Side-chain replacements in a nanobody directed at an ArsR/SmtB metalloregulator

The target was a bacterial metalloregulator of the ArsR/SmtB family of transcription factors, with the sequence: MDDKLLDELSLRAEIFKAMGHPSRLLILDTLAVGPRPVTDLANLVGDNMSTVSRHLSVLRTAGLIDSRRSANQIFYYLKVPCLPRFSACIQAEVKNRRKSRREDGSEPKCTQDCGLGGLSCQEP

The starting nanobody, numbered sequentially along its chain, was: QVQLVESGGGLVQSGDSLRLSCTASGRIDDFLLMGWYRQAPGKRRELVADITRGGGTYYADSVKGRFTISRDNTKDTVYLQMNSLKPEDTAVYYCNAYDPARVVRYWGKGTQVTVSS

In silico complex, binder last:
């Protein structure tokens, strides 16, 4: 692997690492609907402010979210518009694994084209 | 396709209460968020309140303390209890649901709430 390819893959790997937490995934899914203040994100996630602020810092450092001031509040918003469709593709795999465990372990189904190419999905 | 049907709107006087209902044609457990938006004439549609599958809630500052959102999974229905209504609350109220697995927002057709002074 040449150095340029390694650099590119390492940057992408850091994005995946930032996403690798249930609370951060919930925050990202919530922000797909629209911007939210940090206090409302804490309530929606069900965690204290310091923990949610730490999660938001991880996501912002990875470039997935950012903040802006509106009136006397700071709002967070999603910066990567393709992220919700990628997350939906992964959710379809999670759903297929649950069905496969119940039934027979047959090949899982994807519910959505997430732009990965070559995937064939059946709508739910 | 999921359909959302609102009910409970109407004409009331300042200080009155109304309860809006939004019933889904499918299971509301499939939605990450359900909630209420409103649109007054000449204004943008604004988020009023929403509720997550886990019970977390959000309220716009203009309605905090007066409105309460709740959900009943057995009836696949979300409610908005609106107390101490003001003329400024006059709008068409829209139910909304977000399905993150399909990246789709479903909207109801809306229900009119009119608050006279």
């Amino acid at each position: 692997m040449d150095d340029k390819l390694l650099d590119e893959l390492s940057l992408r790997a850091e994005i995946f690492k930032a996403m690798g937490h249930p609370s951060r995934l919930l925050i990202l899914d919530t922000l797909a609907v629209g911007p939210r203040p940090v206090t409302d994100l804490a309530n929606l996630v069900g965690d204290n402010m310091s923990t949610v602020s730490r999660h938001l810092s991880v996501l912002r450092t990875a470039g997935l979210i950012d903040s802006r001031r509106s009136a006397n509040q700071i709002f967070y918003y999603l910066k990567v518009p393709c992220l919700p469709r990628f997350s939906a593709c992964i959710q379809a795999e999670v759903k297929n694994r649950r069905k496969s465990r119940r039934e027979d372990g047959s090949e899982p189904k994807c519910t959505q084209d997430c732009g990965l190419g070559g995937l064939s999905c059946q709508e739910p | 396709q999921v359909q959302l049907v609102e009910s409970g709107g109407g004409l009331v006087q300042s200080g009155d209460s109304l309860r809006l209902s939004c019933t889904a044609s499918g299971r509301i457990d499939d939605f990450l968020l359900m909630g209420w938006y409103r649109q007054a004439p000449g204004k943008r549609r604004e988020l009023v309140a929403d509720i997550t599958r886990g019970g977390g809630t959000y309220y716009a500052d203009s309605v905090k303390g007066r409105f309460t959102i709740s959900r009943d999974n057995t009836k696949d229905t979300v409610y908005l209890q609106m107390n101490s209504l003001k003329p400024e609350d006059t709008a068409v109220y829209y139910c909304n649901a977000y399905d993150p697995a399909r990246v789709v927002r479903y909207w109801g057709k809306g229900t009119q709430v009119t608050v006279s002074s």

All structures and effects on binding were computed from models of the complex, and none was measured.

1. The predicted effect of A101Y with V103D, judged against the starting design, was a large reduction in binding. In the binder's CDR3, Ala101 had grazed target Ala88, Gln91 and Gln112, while Val103 had rested against target Pro84 and Arg85. The variant could not be placed reliably on the target. A bulky ring at 101 or a charge replacing the nonpolar contact at 103 may have been responsible, and the starting design remained the parent.

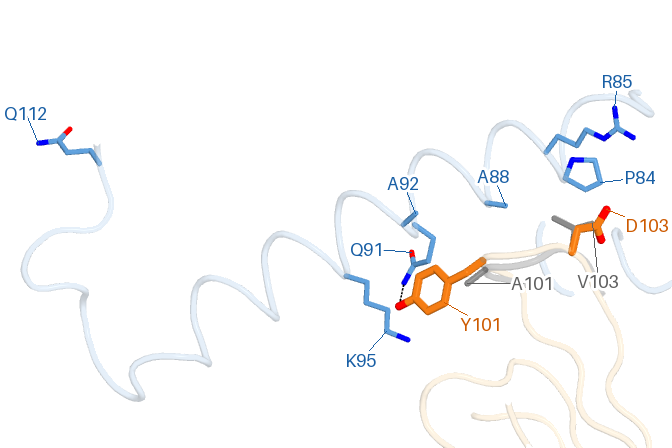
A101Y and V103D near target Pro84, Arg85, Ala88 and Gln91, with old side chains gray, new ones orange and target residues blue. These views use one predicted model apiece and draw its polar contacts as dashes; the text counts only contacts that most of the models share.

2. L33F with P100Y was a large loss for predicted binding. Leu33 in CDR1 had lain against target Val33, and Pro100 in CDR3 had lightly touched target Asp29, Pro84 and Ala88. No dependable pose emerged, perhaps because the aromatic rings needed more room than was available, and both replacements were dropped.

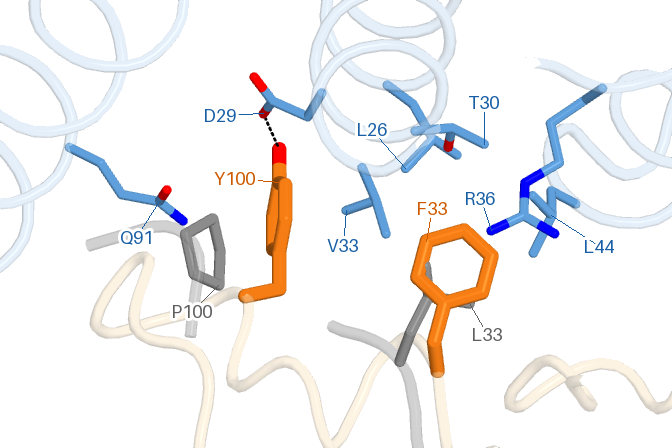
L33F and P100Y beside target Asp29, Thr30 and Val33.

3. The variant carrying L32Q and T57H, modelled with the target, was seemingly a stronger binder and became the parent. Leu32 in CDR1 had contacted target Asp29; Gln32 kept that contact, added a hydrogen bond to it and reached target Leu26. His57 in CDR2, like the threonine before it, only brushed target Asn43 and Leu44. Elsewhere, binder Asp30 gained salt bridges to target Lys95 and Arg98, although binder Arg27 approached the similarly charged target Arg102. The new polar bonds plausibly outweighed that repulsion, but neither replacement could be credited alone.

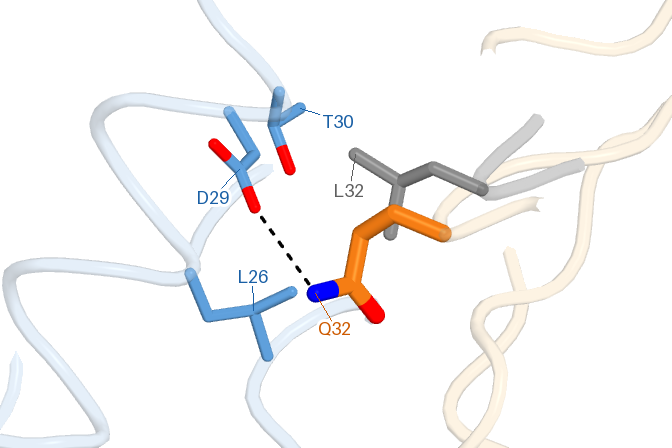
L32Q with target Leu26, Asp29 and Thr30.

4. The computed effect of Y58F with P100A was a large reduction in binding, and the parent was kept. Tyr58 in CDR2 had leaned on target Asp40 and Leu44, and binder Pro100 on target Asp29. The variant, whose placement was uncertain, lacked both the tyrosine hydroxyl and the proline ring that restricts the loop backbone. Either loss could have mattered.

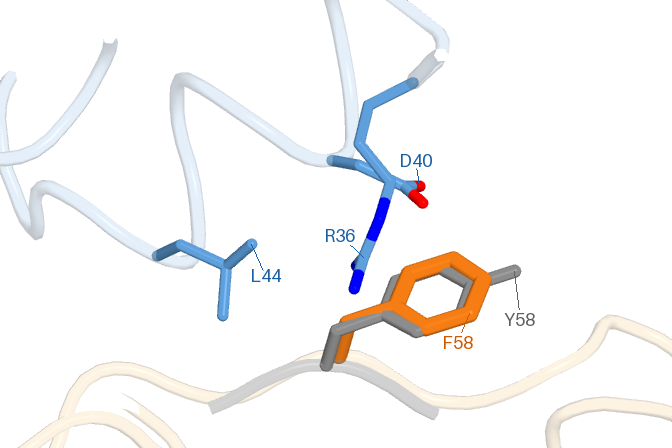
Y58F beside target Arg36, Asp40 and Leu44.

5. H57T with D99E was a predicted loss for binding and was not retained. Binder His57 had made only marginal contact with target Asn43 and Leu44, as had Asp99 in CDR3 with target Lys95. Restoring threonine and lengthening the acid by one carbon left no trustworthy pose, a result these slight contacts did not explain.

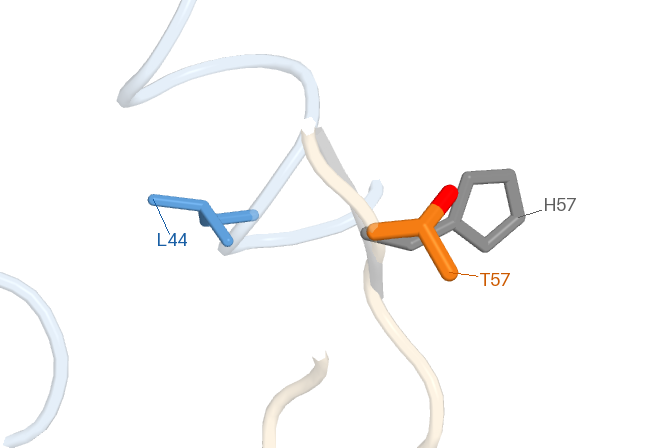
H57T next to target Leu44.

6. Modelled in complex, the variant with L33I and G56L appeared a much weaker binder and was set aside. Binder Leu33 had met target Val33, while Gly56 in CDR2 had skirted target Asn43 and Leu44. No reliable arrangement was found. Isoleucine branches closer to the backbone than leucine, and glycine permits turns that other residues resist, so either replacement might have distorted its loop.

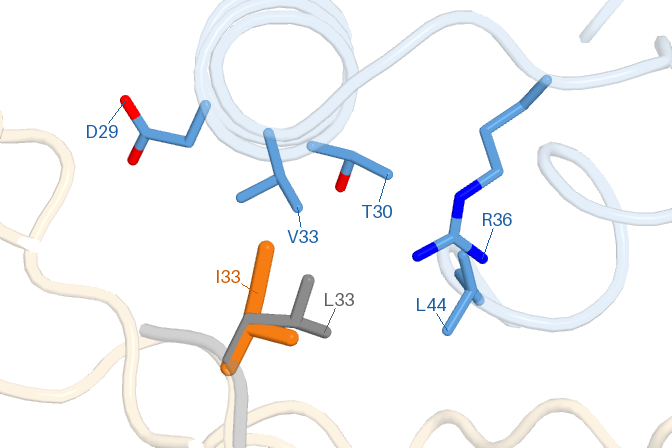
L33I, overlaid on the parent's pose, with target Thr30, Val33 and Leu44.

7. Relative to the parent, the expected effect of H57T with P100S was a large reduction in binding, and neither was kept. Binder His57 had sat at the fringe of target Asn43 and Leu44, and binder Pro100 against target Asp29; the new contacts could not be assigned. Because H57T had cost less when paired with D99E, the steeper decline suggested that the proline was important, perhaps for holding CDR3 in shape.

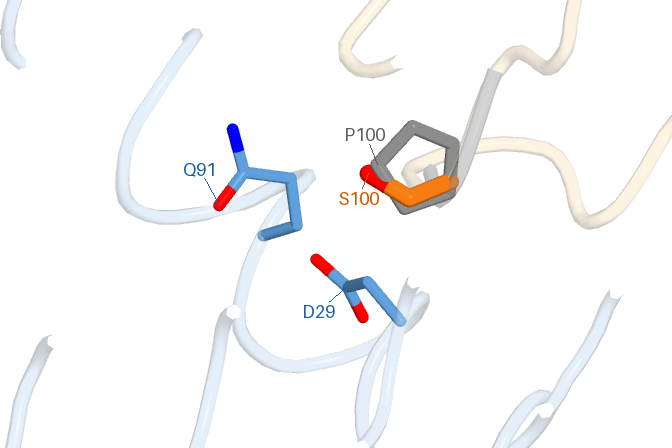
P100S near target Asp29 and Gln91.

8. T52N with Y58H was a large gain for predicted binding, and both CDR2 replacements were carried forward. Thr52 had lain against target Leu26 and Leu44, whereas Asn52 kept the Leu26 contact and hydrogen-bonded to the Leu44 backbone. His58 preserved the tyrosine's contacts with target Asp40 and Leu44 and added a hydrogen bond to Asp40. Both new side chains can donate hydrogen bonds, which probably suited a patch offering backbone and carboxylate oxygens, although their shares were not separated.

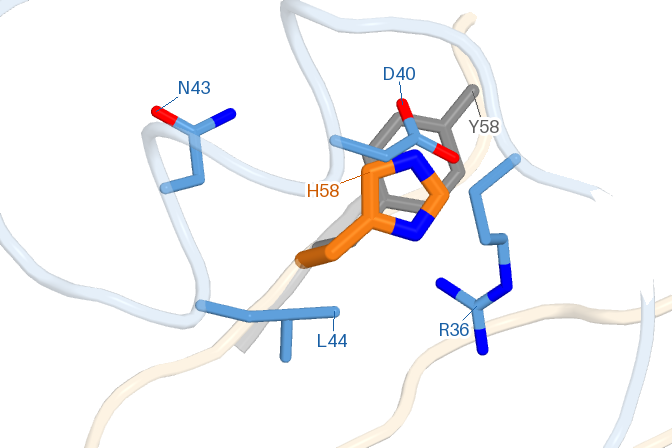
Y58H among target Arg36, Asp40, Asn43 and Leu44.

9. The variant with D50T and R102I was, as modelled, a much weaker binder and was discarded. Asp50 in CDR2 had formed a salt bridge with target Arg36, while binder Arg102 had scarcely reached target Arg85. The variant had no dependable pose. Loss of the charge pair was the likelier cause, though a contribution from the new isoleucine could not be excluded.

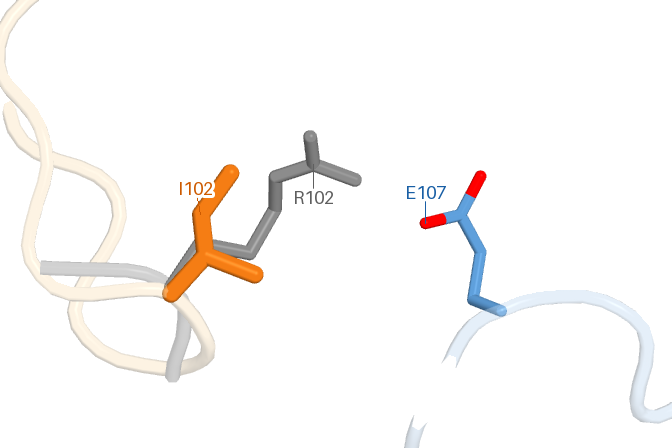
R102I, superimposed on the parent's pose, with target Glu107.

10. The predicted effect of N52I with P100N was a large reduction in binding, so the parent stood. Binder Asn52 had touched target Leu26 and bonded to the backbone of target Leu44, and binder Pro100 had adjoined target Asp29. Isoleucine has no side-chain group for that hydrogen bond, and asparagine lacks proline's rigidity. Either might explain why the complex could not be modelled with confidence.

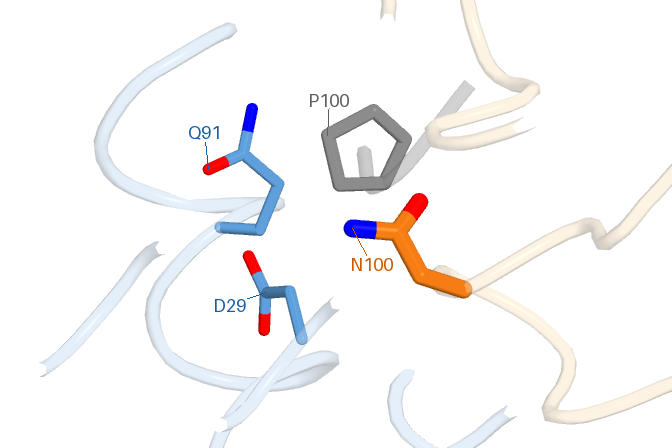
P100N near target Asp29 and Gln91.

11. D30L with A101G was a large computed loss for binding and was not adopted. Asp30 in CDR1 had lain against target Lys95 and formed salt bridges with it and with target Arg98, while binder Ala101 had contacted target Gln91. The replacements removed the charge and the methyl group involved, which may be why no convincing pose remained.

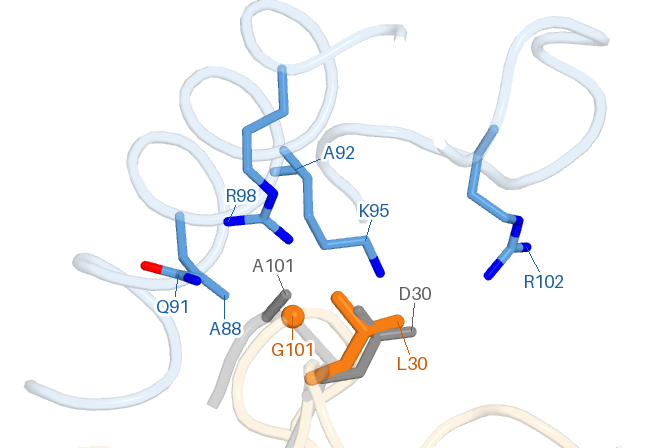
A101G and D30L, laid onto the parent's pose, with target Gln91, Lys95 and Arg98.

12. In the modelled complex, the variant with Q32L and H58A seemed a stronger binder, and it became the parent. The restored binder Leu32 still met target Asp29, but without the hydrogen bond or the contact with target Leu26. Binder Ala58 stayed against target Asp40 and Leu44, also losing a hydrogen bond. Binder Leu33 gained contact with target Thr30, whereas binder Asp30 lost both salt bridges and binder Asn52 parted from target Leu26. With so much lost, the contacts did not readily explain the improvement.

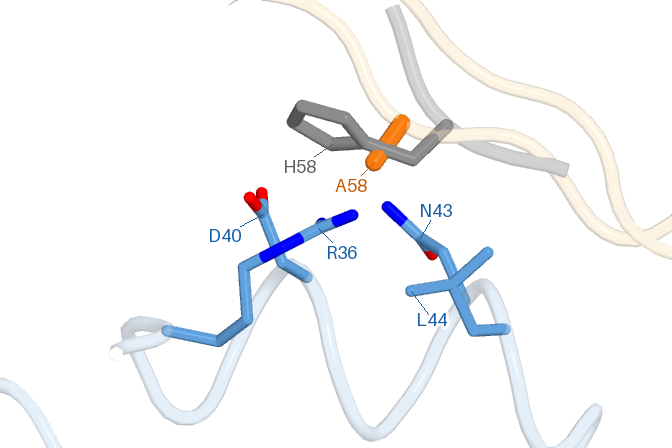
H58A among target Arg36, Asp40, Asn43 and Leu44.

13. Judged against the parent, the predicted effect of D50E with R105K was about neutral, and the parent was retained. Binder Glu50 kept the salt bridge to target Arg36 and pressed against it and target Leu44, but came near the negative charge of target Asp40. In CDR3, Arg105 had hardly touched target Val33, whereas Lys105 lay against it and hydrogen-bonded to its backbone. Binder Leu47 gained contact with target Arg36 as binder Leu33 lost target Thr30. These gains and penalties may have cancelled.

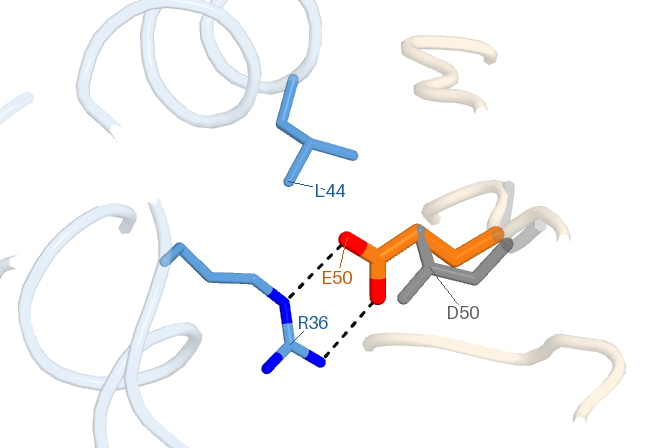
D50E with target Arg36 and Leu44.

14. A101L with R105Q was a gain for predicted binding, and both were carried forward. Binder Ala101 had only grazed target Ala88, Gln91 and Lys95, while the longer Leu101 settled against Gln91 and Ala92 on that helix. Binder Gln105 replaced the arginine's faint contact with a hydrogen bond to the backbone of target Val33. Better nonpolar packing, the new bond or both could have accounted for the gain.

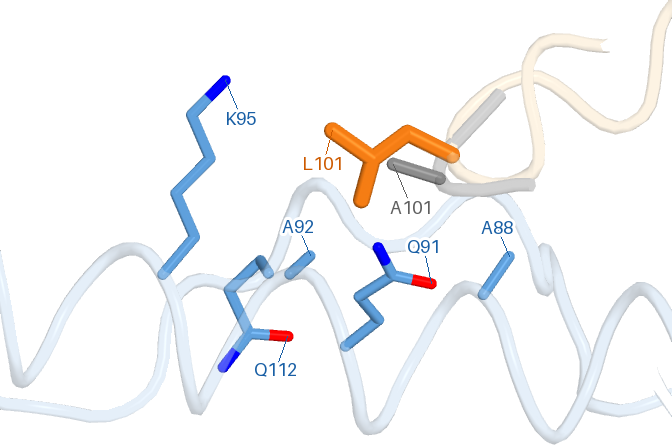
A101L beside target Ala88, Gln91, Ala92 and Lys95.

15. The variant with D50Q and V103Y was modelled as a much weaker binder and was rejected. Binder Gln50 still hydrogen-bonded to target Arg36 but could not reproduce the aspartate's salt bridge. Binder Tyr103 touched target Pro84 but lost the valine's contact with target Arg85. The missing charge and a poorer fit of the large ring were both plausible causes.

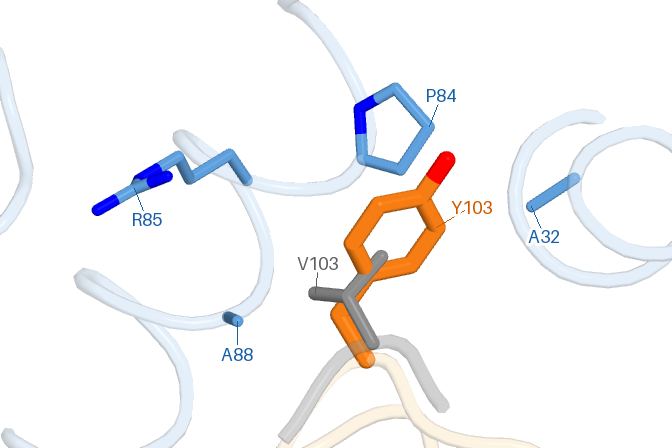
V103Y near target Ala32, Pro84, Arg85 and Ala88.

The best design was variant 14, which differed from the start by T52N, T57H, Y58A, A101L and R105Q. It was predicted to bind far better, through a confidently modelled interface, and its sequence was: QVQLVESGGGLVQSGDSLRLSCTASGRIDDFLLMGWYRQAPGKRRELVADINRGGGHAYADSVKGRFTISRDNTKDTVYLQMNSLKPEDTAVYYCNAYDPLRVVQYWGKGTQVTVSS

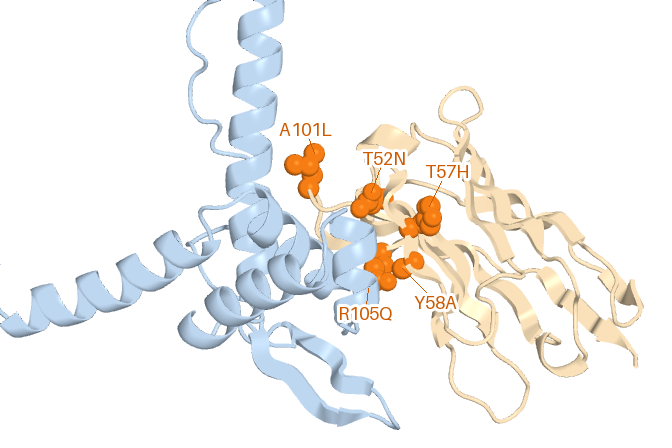
The whole final complex, with the target pale blue, the binder pale orange and side chains differing from the start as orange spheres.

Overall, the predictions favored an acid at binder position 50 to pair with target Arg36, an asparagine at 52 to bond to the backbone of target Leu44, and a side chain at 105, such as glutamine, able to bond to the backbone of target Val33. Position 58 needed no ring, since alanine sufficed beside target Asp40 and Leu44. The favored packing came from largely nonpolar binder residues: Leu32 on target Leu26 and Asp29, Leu33 on Thr30, Tyr98 on Ala32 and Val33, Leu101 on Gln91 and Ala92, and Val103 on Pro84 and Arg85. From the framework, Leu47 lay against target Arg36 and Asp61 hydrogen-bonded to target Gln73.

Because replacements always came in pairs, each preference remained an inference. With that reservation, the predictions argued against neutralizing binder position 50, replacing Pro100 or Leu33, putting tyrosine or glycine at 101, and exchanging Val103 for an acidic or bulky aromatic residue.